# How a helical minibinder meets an ester cyclase

The starting design is a 73-residue minibinder that lays two helices across the strands of its target, an ester cyclase from Mycobacteriales. All structures here are computer models, and the binding effects are predicted from them, not measured.

Target sequence: MAAAEIADRYERYIDACNAREFDRLGMFVADDVIASETATGLDAYVRGLEDVVAGFPDYHWNIEQLVVEDGYIAARLTGTGTHRGEFRQVAATQRTVEVQELAVYRTDAGKIAQCWGDLGAVLRDELLSA

Starting design: MDEETEEELMKQSDRFIKEIFKEDDDDDDVDDDGGDIDDDDDKPDKIDRILERFFKNWEDMKEKKDKRKKKKR

A model of the two together, with the target as the first chain:
Amino acid sequence: MAAAEIADRYERYIDACNAREFDRLGMFVADDVIASETATGLDAYVRGLEDVVAGFPDYHWNIEQLVVEDGYIAARLTGTGTHRGEFRQVAATQRTVEVQELAVYRTDAGKIAQCWGDLGAVLRDELLSA
Amino acid sequence: MDEETEEELMKQSDRFIKEIFKEDDDDDDVDDDGGDIDDDDDKPDKIDRILERFFKNWEDMKEKKDKRKKKKR
């Protein structure tokens, strides 16, 4: 798959997350996806995203940089949200956060098959550092 | 702000590299060539390459912003 098509699909994946269309993520993420923070599989991957939006209901992913090479993606995103629910055992603080996320992905047949990234840790670190 | 962002991104990158290589993250300071054999030849090379391109792209964006600031003086 050409790099431009991979980039376009990644943008649509992020759009789906911002729209909370998690029931459609199988279009973008492999059923057996491997991720750093979650158990293998699409259900666990989706649950990780649902946990973010449960803690930060207004969370927004904004793509700042996107590099595609050899079926891999490196993305920098700015994440913003208000901490209104418990997240990673941190009770809601009502703080507004703005974080930088770096994620690396391996794609296979146009779907994310592996993800290196730990948005949960980034958000927890932000909450604890203040 | 850009300096703080760069530091955070490098920290995240280091975590990915450690995970991919399953590095010995012991605080062992001794040079020991005892043979680390859990190497995945394909994944580390490609991850290393895309991260290198990502940070080069990041540096290029910073240089363009810095030159624009200097021209306004």
């Amino acid at each position: 798959m050409a790099a431009a098509e991979i980039a376009d699909r990644y943008e649509r994946y992020i759009d789906a997350c911002n729209a909370r269309e998690f029931d459609r993520l199988g279009m973008f993420v492999a059923d057996d996806v491997i991720a750093s923070e979650t158990a293998t599989g699409l259900d666990a991957y989706v649950r990780g995203l649902e946990d973010v939006v449960a803690g930060f209901p207004d969370y927004h992913w904004n793509i700042e940089q996107l590099v595609v090479e050899d079926g891999y993606i490196a993305a920098r995103l700015t994440g913003t949200g208000t901490h209104r629910g418990e997240f990673r055992q941190v009770a809601a603080t009502q703080r507004t956060v703005e974080v930088q996320e770096l994620a690396v992905y391996r794609t296979d047949a146009g779907k994310i098959a592996q993800c290196w990234g730990d948005l949960g840790a980034v958000l927890r670190d932000e909450l604890l550092s203040a | 702000m850009d300096e703080e962002t760069e530091e955070e991104l490098m920290k995240q990158s280091d975590r990915f590299i450690k995970e991919i290589f399953k590095e010995d993250d012991d605080d062992d300071d001794v040079d020991d060539d005892g043979g680390d054999i859990d190497d995945d030849d394909d994944k580390p090379d490609k991850i290393d390459r895309i991260l290198e391109r990502f940070f080069k792209n990041w540096e290029d964006m910073k240089e363009k912003k810095d030159k624009r600031k200097k021209k306004k003086r």

On the binder's first helix, Q12 hydrogen-bonds to the backbone of target Q100 and L102, while F16 and I20 lean on target W116. The second helix sets I47, I50 and F54 against a surface that includes target Y72 and A74, with R49 and R53 forming salt bridges to target E69. Replacements are always in the binder.

## The two helices on the target's sheet

The first mutant changes R to H at position 53. Against the starting design, it loses heavily on predicted affinity. The arginine lies against target V67 and pairs with E69, whereas the mutant cannot be placed reliably. Histidine is shorter and mostly uncharged, so it probably cannot sustain that salt bridge.

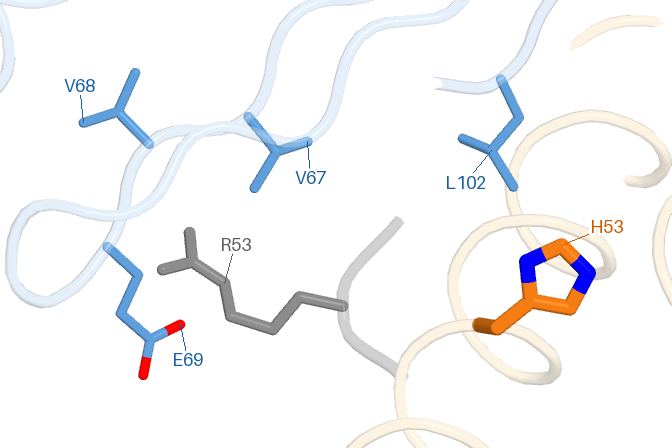
R to H at position 53, overlaid on the earlier pose, with the old side chain gray, the new one orange and target V67, V68, E69 and L102 blue. Only one of the repeated predictions is pictured each time, with dashes for its possible hydrogen bonds; the discussion ignores those that don't recur across predictions.

Next come R to A at position 15, E to K at position 19 and F to M at position 54. This mutant is expected to lose affinity. Neither R15 nor E19 has a consistent partner, but F54 sits among target Q65, A74, A75, R76 and L102. Losing that ring is the natural suspect, though the replacements are not separated and the mutant's placement is uncertain.

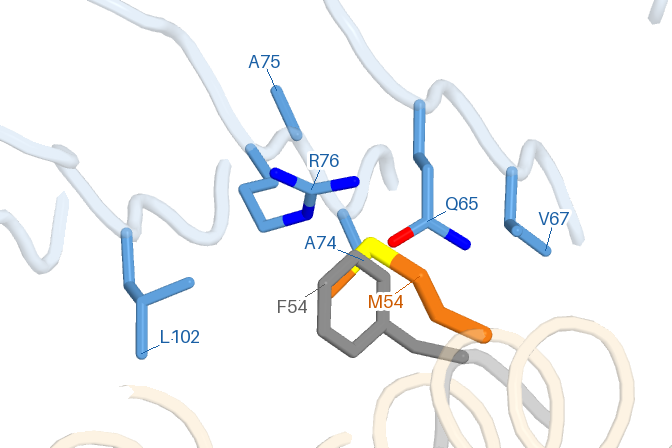
F to M at position 54, with target Q65, A74, R76 and L102.

Relative to the starting design, E to P at position 8 weakens the modelled association. The glutamate only grazes target V122, and proline has no lasting contact, so the interface explains little. Proline lacks a backbone amide hydrogen and may disturb the first helix.

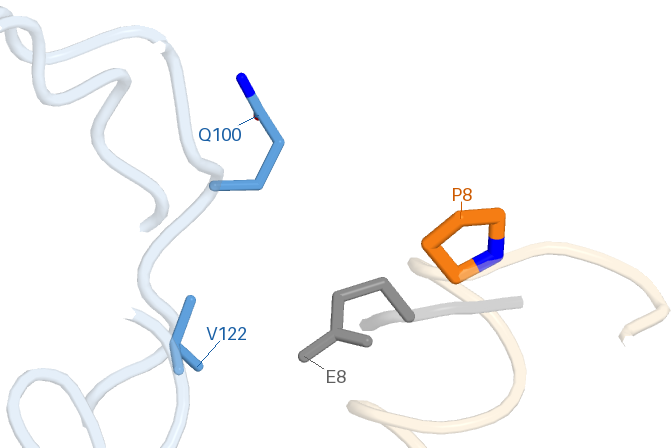
E to P at position 8, with target Q100 and V122.

The sequence containing Q to M at position 12, K to R at position 46 and M to L at position 61 is predicted to bind much more loosely. Originally K46 rests on target D70 and Y72, and M61 on target Q65; the mutant has no dependable pose. Methionine cannot reproduce Q12's hydrogen bonds to the target backbone, a plausible cause, although the other replacements may contribute.

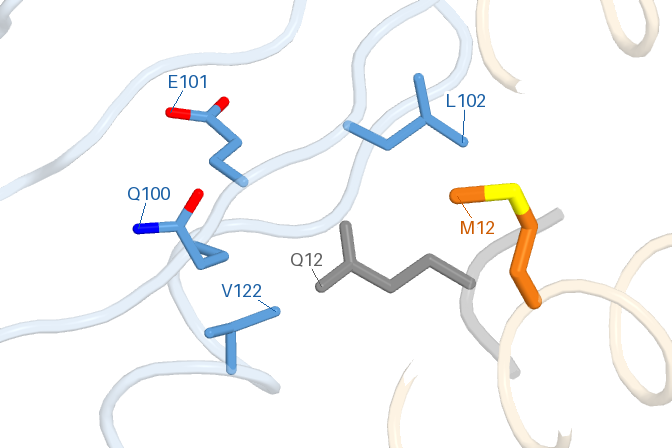
Q to M at position 12, overlaid on the earlier pose beside target Q100, E101, L102 and V122.

## The second helix, from target R106 to Q65

Should K to I at position 43 be adopted, the target is predicted to be held more tightly. The lysine hydrogen-bonds to target Q114 but puts its positive charge near target R106. Isoleucine instead nestles against target R106 and W116. Removing repulsion and adding nonpolar contact apparently outweigh losing that hydrogen bond and the contact between binder Q12 and target V122. This replacement is carried forward.

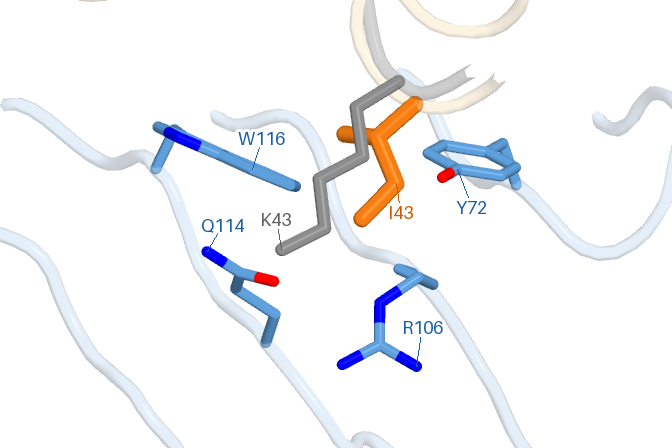
K to I at position 43, with target Y72, R106, Q114 and W116.

The next mutant combines L to Q at position 9, R to T at position 53 and F to S at position 54. Against the best design so far, it loses badly on computed affinity. L9 touches target R76 and Q100, R53 pairs with target E69, and F54 covers the patch around target A74. No reliable arrangement emerges for the mutant, plausibly because it surrenders hydrophobic surface and a salt bridge together.

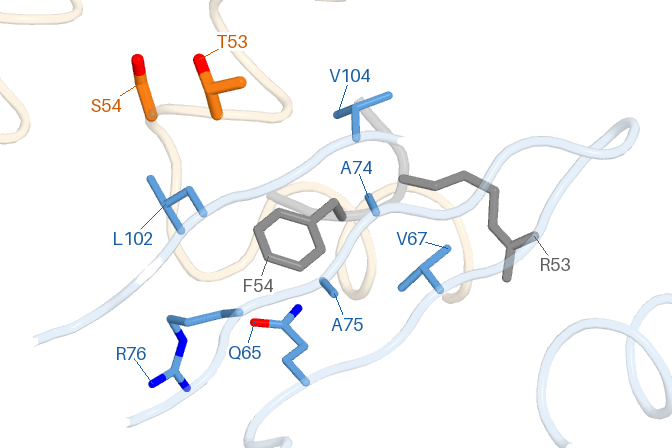
F to S at position 54 and R to T at position 53, overlaid on the earlier pose near target Q65, V67, A74, R76 and L102.

The mutant with only F to L at position 54 is expected to lose a great deal of affinity. Leucine keeps the backbone hydrogen bond to target Q65 and still meets V67 and A74, but no longer reaches target A75, R76 or L102. Elsewhere, binder I43 and K46 lose their packing against target R106 and D70, respectively. In this design, the smaller side chain seems to leave the patch underfilled.

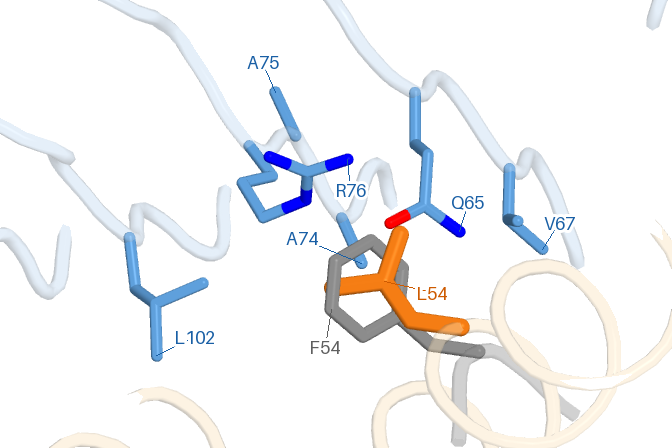
F to L at position 54, with target Q65, A74, A75, R76 and L102.

## Around target Q100, L102 and W116

Now take T to I at position 5, F to I at position 16 and E to Q at position 23. Relative to the best design so far, they strengthen the predicted association. I5 settles against target Q100, where threonine had no stable contact. I16 keeps target W116 and G117 but gives up the ring's contacts with L102, A103, V104 and D118. Position 23 has no regular partner either way.

Nearby, binder Q12 trades a hydrogen bond to target D118 for one to the L102 backbone and regains target V122, while binder E19 gains a hydrogen bond to target S36. The first helix may be seating better, but no single replacement can take the credit. All three are carried forward.

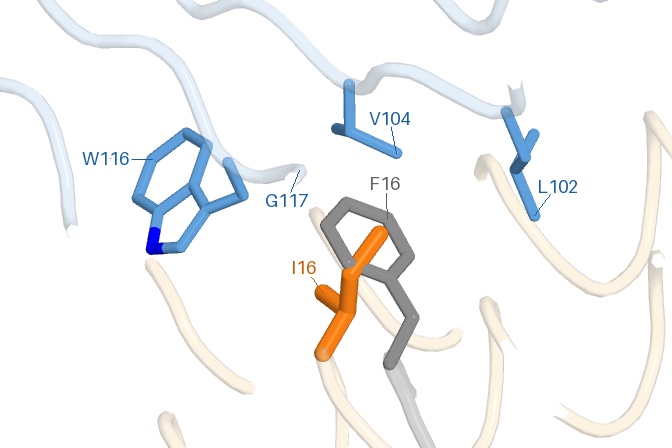
F to I at position 16, with the old binder overlaid on the new pose beside target L102, V104, W116 and G117.

The sequence containing M to S at position 1, E to S at position 8 and F to L at position 54 binds about as tightly in the prediction. Position 1 has no persistent contact, and position 8 only brushes the target before and after. Leucine again misses target R76, but this time reaches A75 and L102, while binder I16 and L51 also pick up target L102. That shared coverage may explain why leucine is tolerated here, whether it stems from the changed background or the accompanying serines. The mutant is not kept.

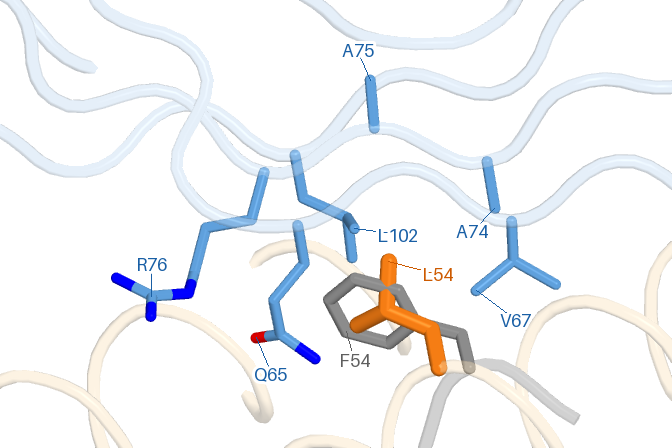
F to L at position 54, with target Q65, V67, A74, A75, R76 and L102.

## The region around target E69 and Y72, and the binder's tail

Should E to W at position 8, I to H at position 47 and R to K at position 49 be adopted, the modelled grip on the target is far weaker. E8 is peripheral, but I47 sits against target Y72, V104 and W116, and R49 pairs with target E69. The mutant's pose is unresolved. A polar histidine seems ill suited to that hydrophobic patch, while lysine at least preserves the charge, but their effects cannot be separated from the tryptophan's.

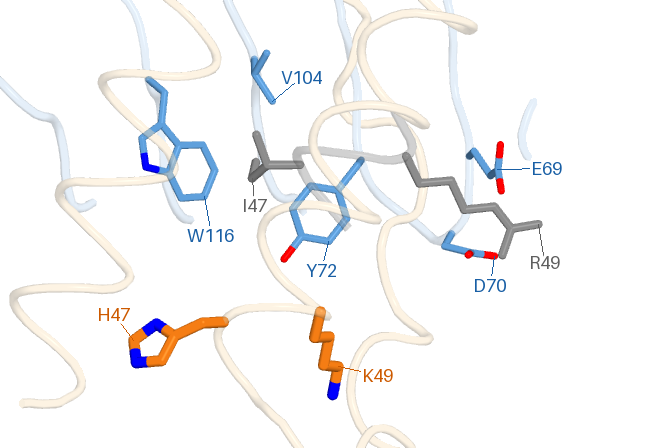
I to H at position 47 and R to K at position 49, overlaid on the earlier pose near target E69, D70, Y72, V104 and W116.

Against the best design so far, K to N at position 72 roughly ties on predicted affinity. Neither side chain engages the target from this far end of the second helix. Binder R53 gains a hydrogen bond to the backbone of target V68 and binder R49 loses its packing against target E69, with no evident net effect. The lysine stays.

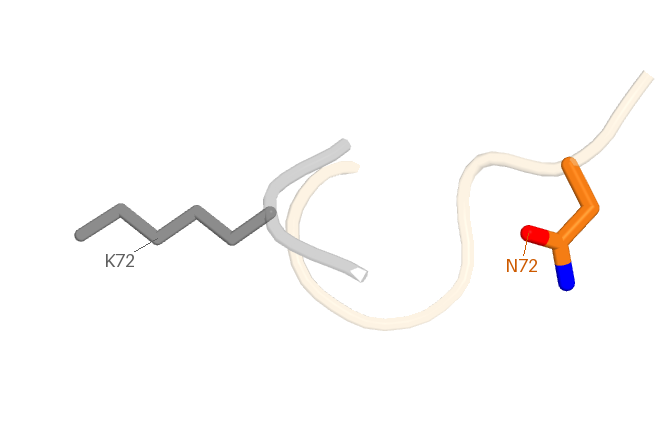
K to N at position 72, with the old binder overlaid on the new pose and no target residue near enough to draw.

The mutant with I to E at position 5, K to R at position 46 and N to G at position 57 is expected to lose affinity sharply. Glutamate only skims target Q100, where isoleucine rests firmly. Arginine keeps target Y72 but loses lysine's salt bridge to D70, so conserving a charge need not conserve its partner. Glycine gives up asparagine's hydrogen bond to target Q65 and may also loosen the helix. New contacts, including a salt bridge from binder R15 to target D118, evidently do not compensate.

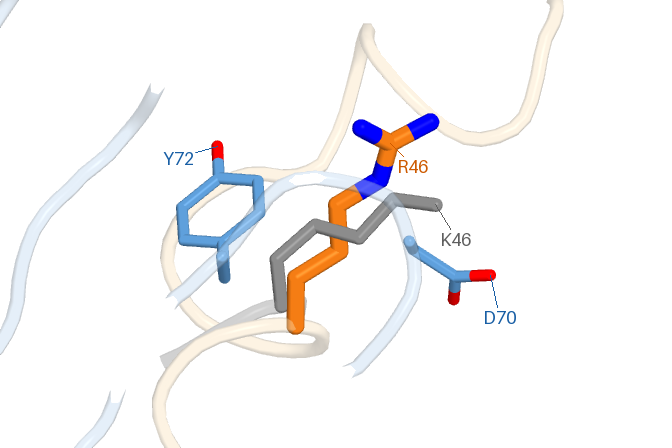
K to R at position 46, with target D70 and Y72.

Relative to the best design so far, I to F at position 20, I to W at position 43 and R to F at position 49 together weaken the computed association. F20 meets target W116 as isoleucine does. However, W43 loses the hold on target R106 and W116, and F49 loses the salt bridge to target E69. Here the larger aromatic side chains bring no new partners.

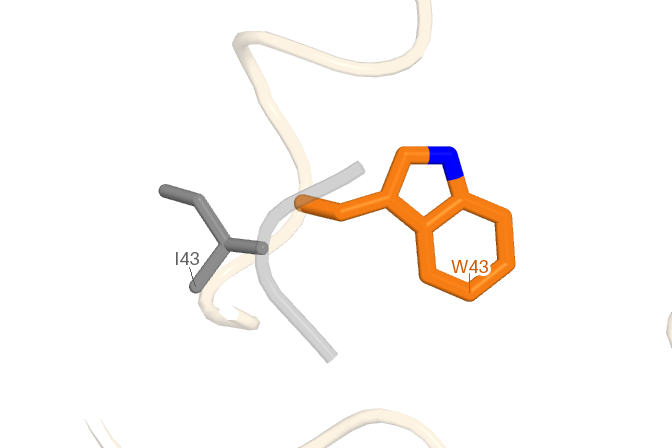
I to W at position 43, with the old binder overlaid on the new pose and no target residue close enough to show.

## The patch around target A74, L102 and V104

The sequence containing Q to E at position 12, L to M at position 51 and F to Y at position 54 is predicted to bind far more loosely. The binder adopts a different pose. E12 loses glutamine's links to the target backbone, perhaps because its carboxylate cannot donate hydrogen bonds. Y54 retains only target L102, although M51 spreads from target V104 onto L102 and W116. With the whole binder shifted, cause and consequence are hard to distinguish.

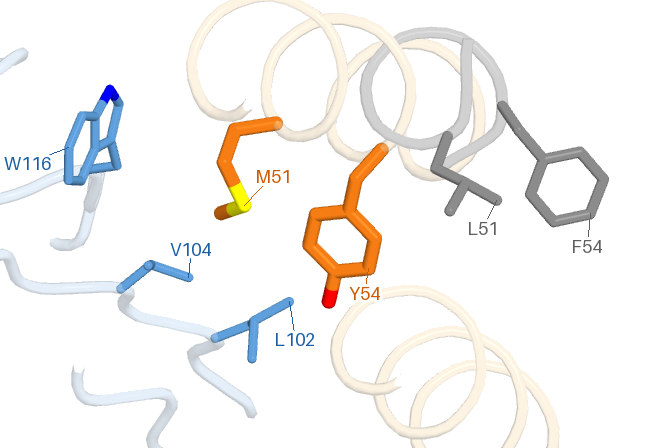
F to Y at position 54 and L to M at position 51, with the old binder overlaid on the new pose beside target L102, V104 and W116.

Should I to V at position 50 be adopted, the target is expected to be held much more weakly. I50 fits among target V67, V68, E69, Y72 and A74, and the valine mutant finds no convincing placement. Valine is only one carbon smaller, which suggests that this site depends on a close fit as well as on hydrophobicity.

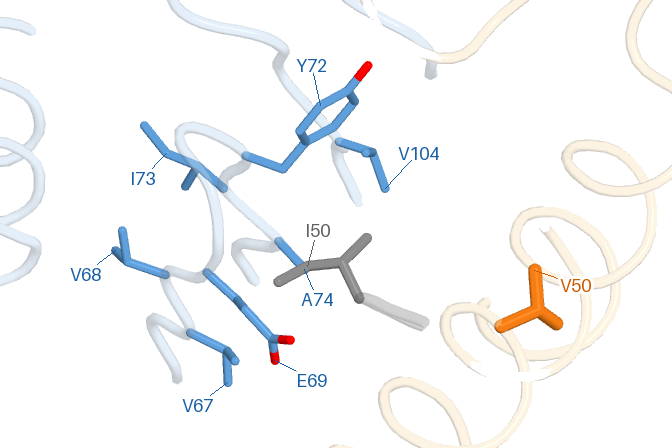
I to V at position 50, overlaid on the earlier pose among target V67, V68, E69, Y72 and A74.

Another mutant brings S to P at position 13, R to W at position 53 and F to N at position 54. Against the best design so far, it loses by a wide margin on predicted affinity. S13 makes only slight contact with target L102, but proline there could distort the first helix. The other replacements remove the charge facing target E69 and the ring over target A74 and L102. Any of these could matter, and there is no trustworthy pose to consult.

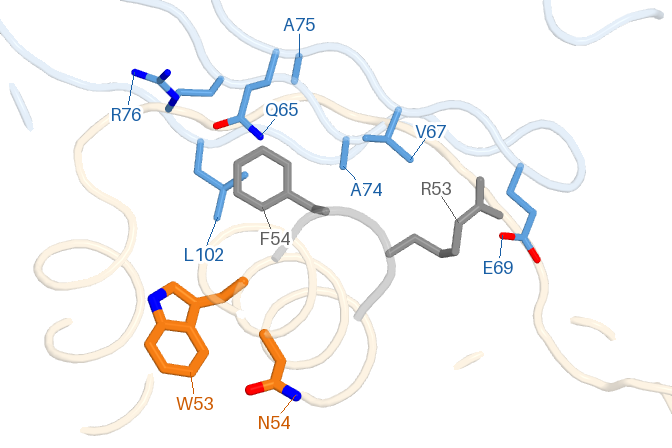
F to N at position 54 and R to W at position 53, overlaid on the earlier pose near target Q65, E69, A74, R76 and L102.

The mutant with E to A at position 8, E to V at position 19 and L to M at position 51 is expected to keep roughly the affinity of the best design so far. Position 8 remains marginal. V19 loses glutamate's hydrogen bond to target S36 and just brushes W116, while M51 adds target L102 to its contact with V104. Binder K46 also loses its salt bridge to target D70. Gains and losses may cancel, and the mutant is not kept.

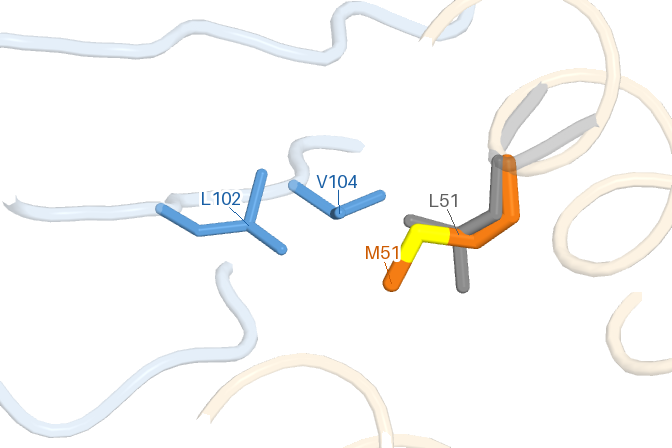
L to M at position 51, with target L102 and V104.

## The whole interface

The best design overall carries T to I at position 5, F to I at position 16, E to Q at position 23 and K to I at position 43. Its predicted binding is far better than the starting design's, and its interface is modelled with confidence.

Final design: MDEEIEEELMKQSDRIIKEIFKQDDDDDDVDDDGGDIDDDDDIPDKIDRILERFFKNWEDMKEKKDKRKKKKR

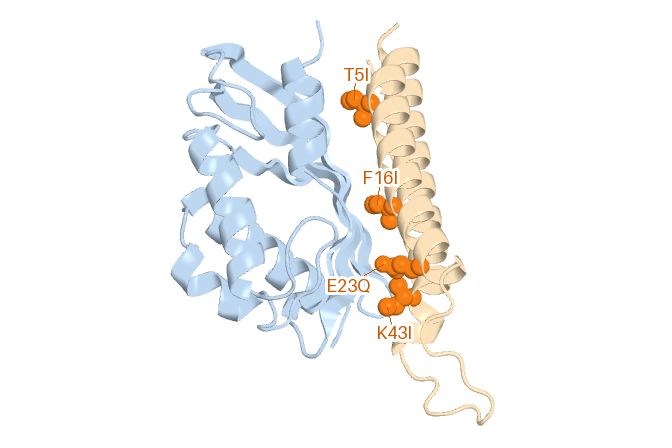
The whole final complex, with the target pale blue, the binder pale orange and the side chains that differ from the start as orange spheres.

The predictions favor a closely fitted hydrophobic stripe on the binder's second helix: I43 against target R106 and W116, I47 against target Y72, V104 and W116, I50 between target V67 and Y72, and F54 over target A74 and L102. Single replacements support the choices at 43, 50 and 54, although leucine at 54 is tolerated in one combination. Beside this stripe, the predictions favor positive side chains facing target E69 and D70, most clearly arginine at 53.

On the first helix, the favored design has glutamine at 12 to hydrogen-bond with the target backbone and isoleucines at 5, 16 and 20, though this evidence comes from combined replacements. The predictions argue against proline in that helix, lysine beside target R106, a smaller side chain at 50, and polar residues in the hydrophobic stripe.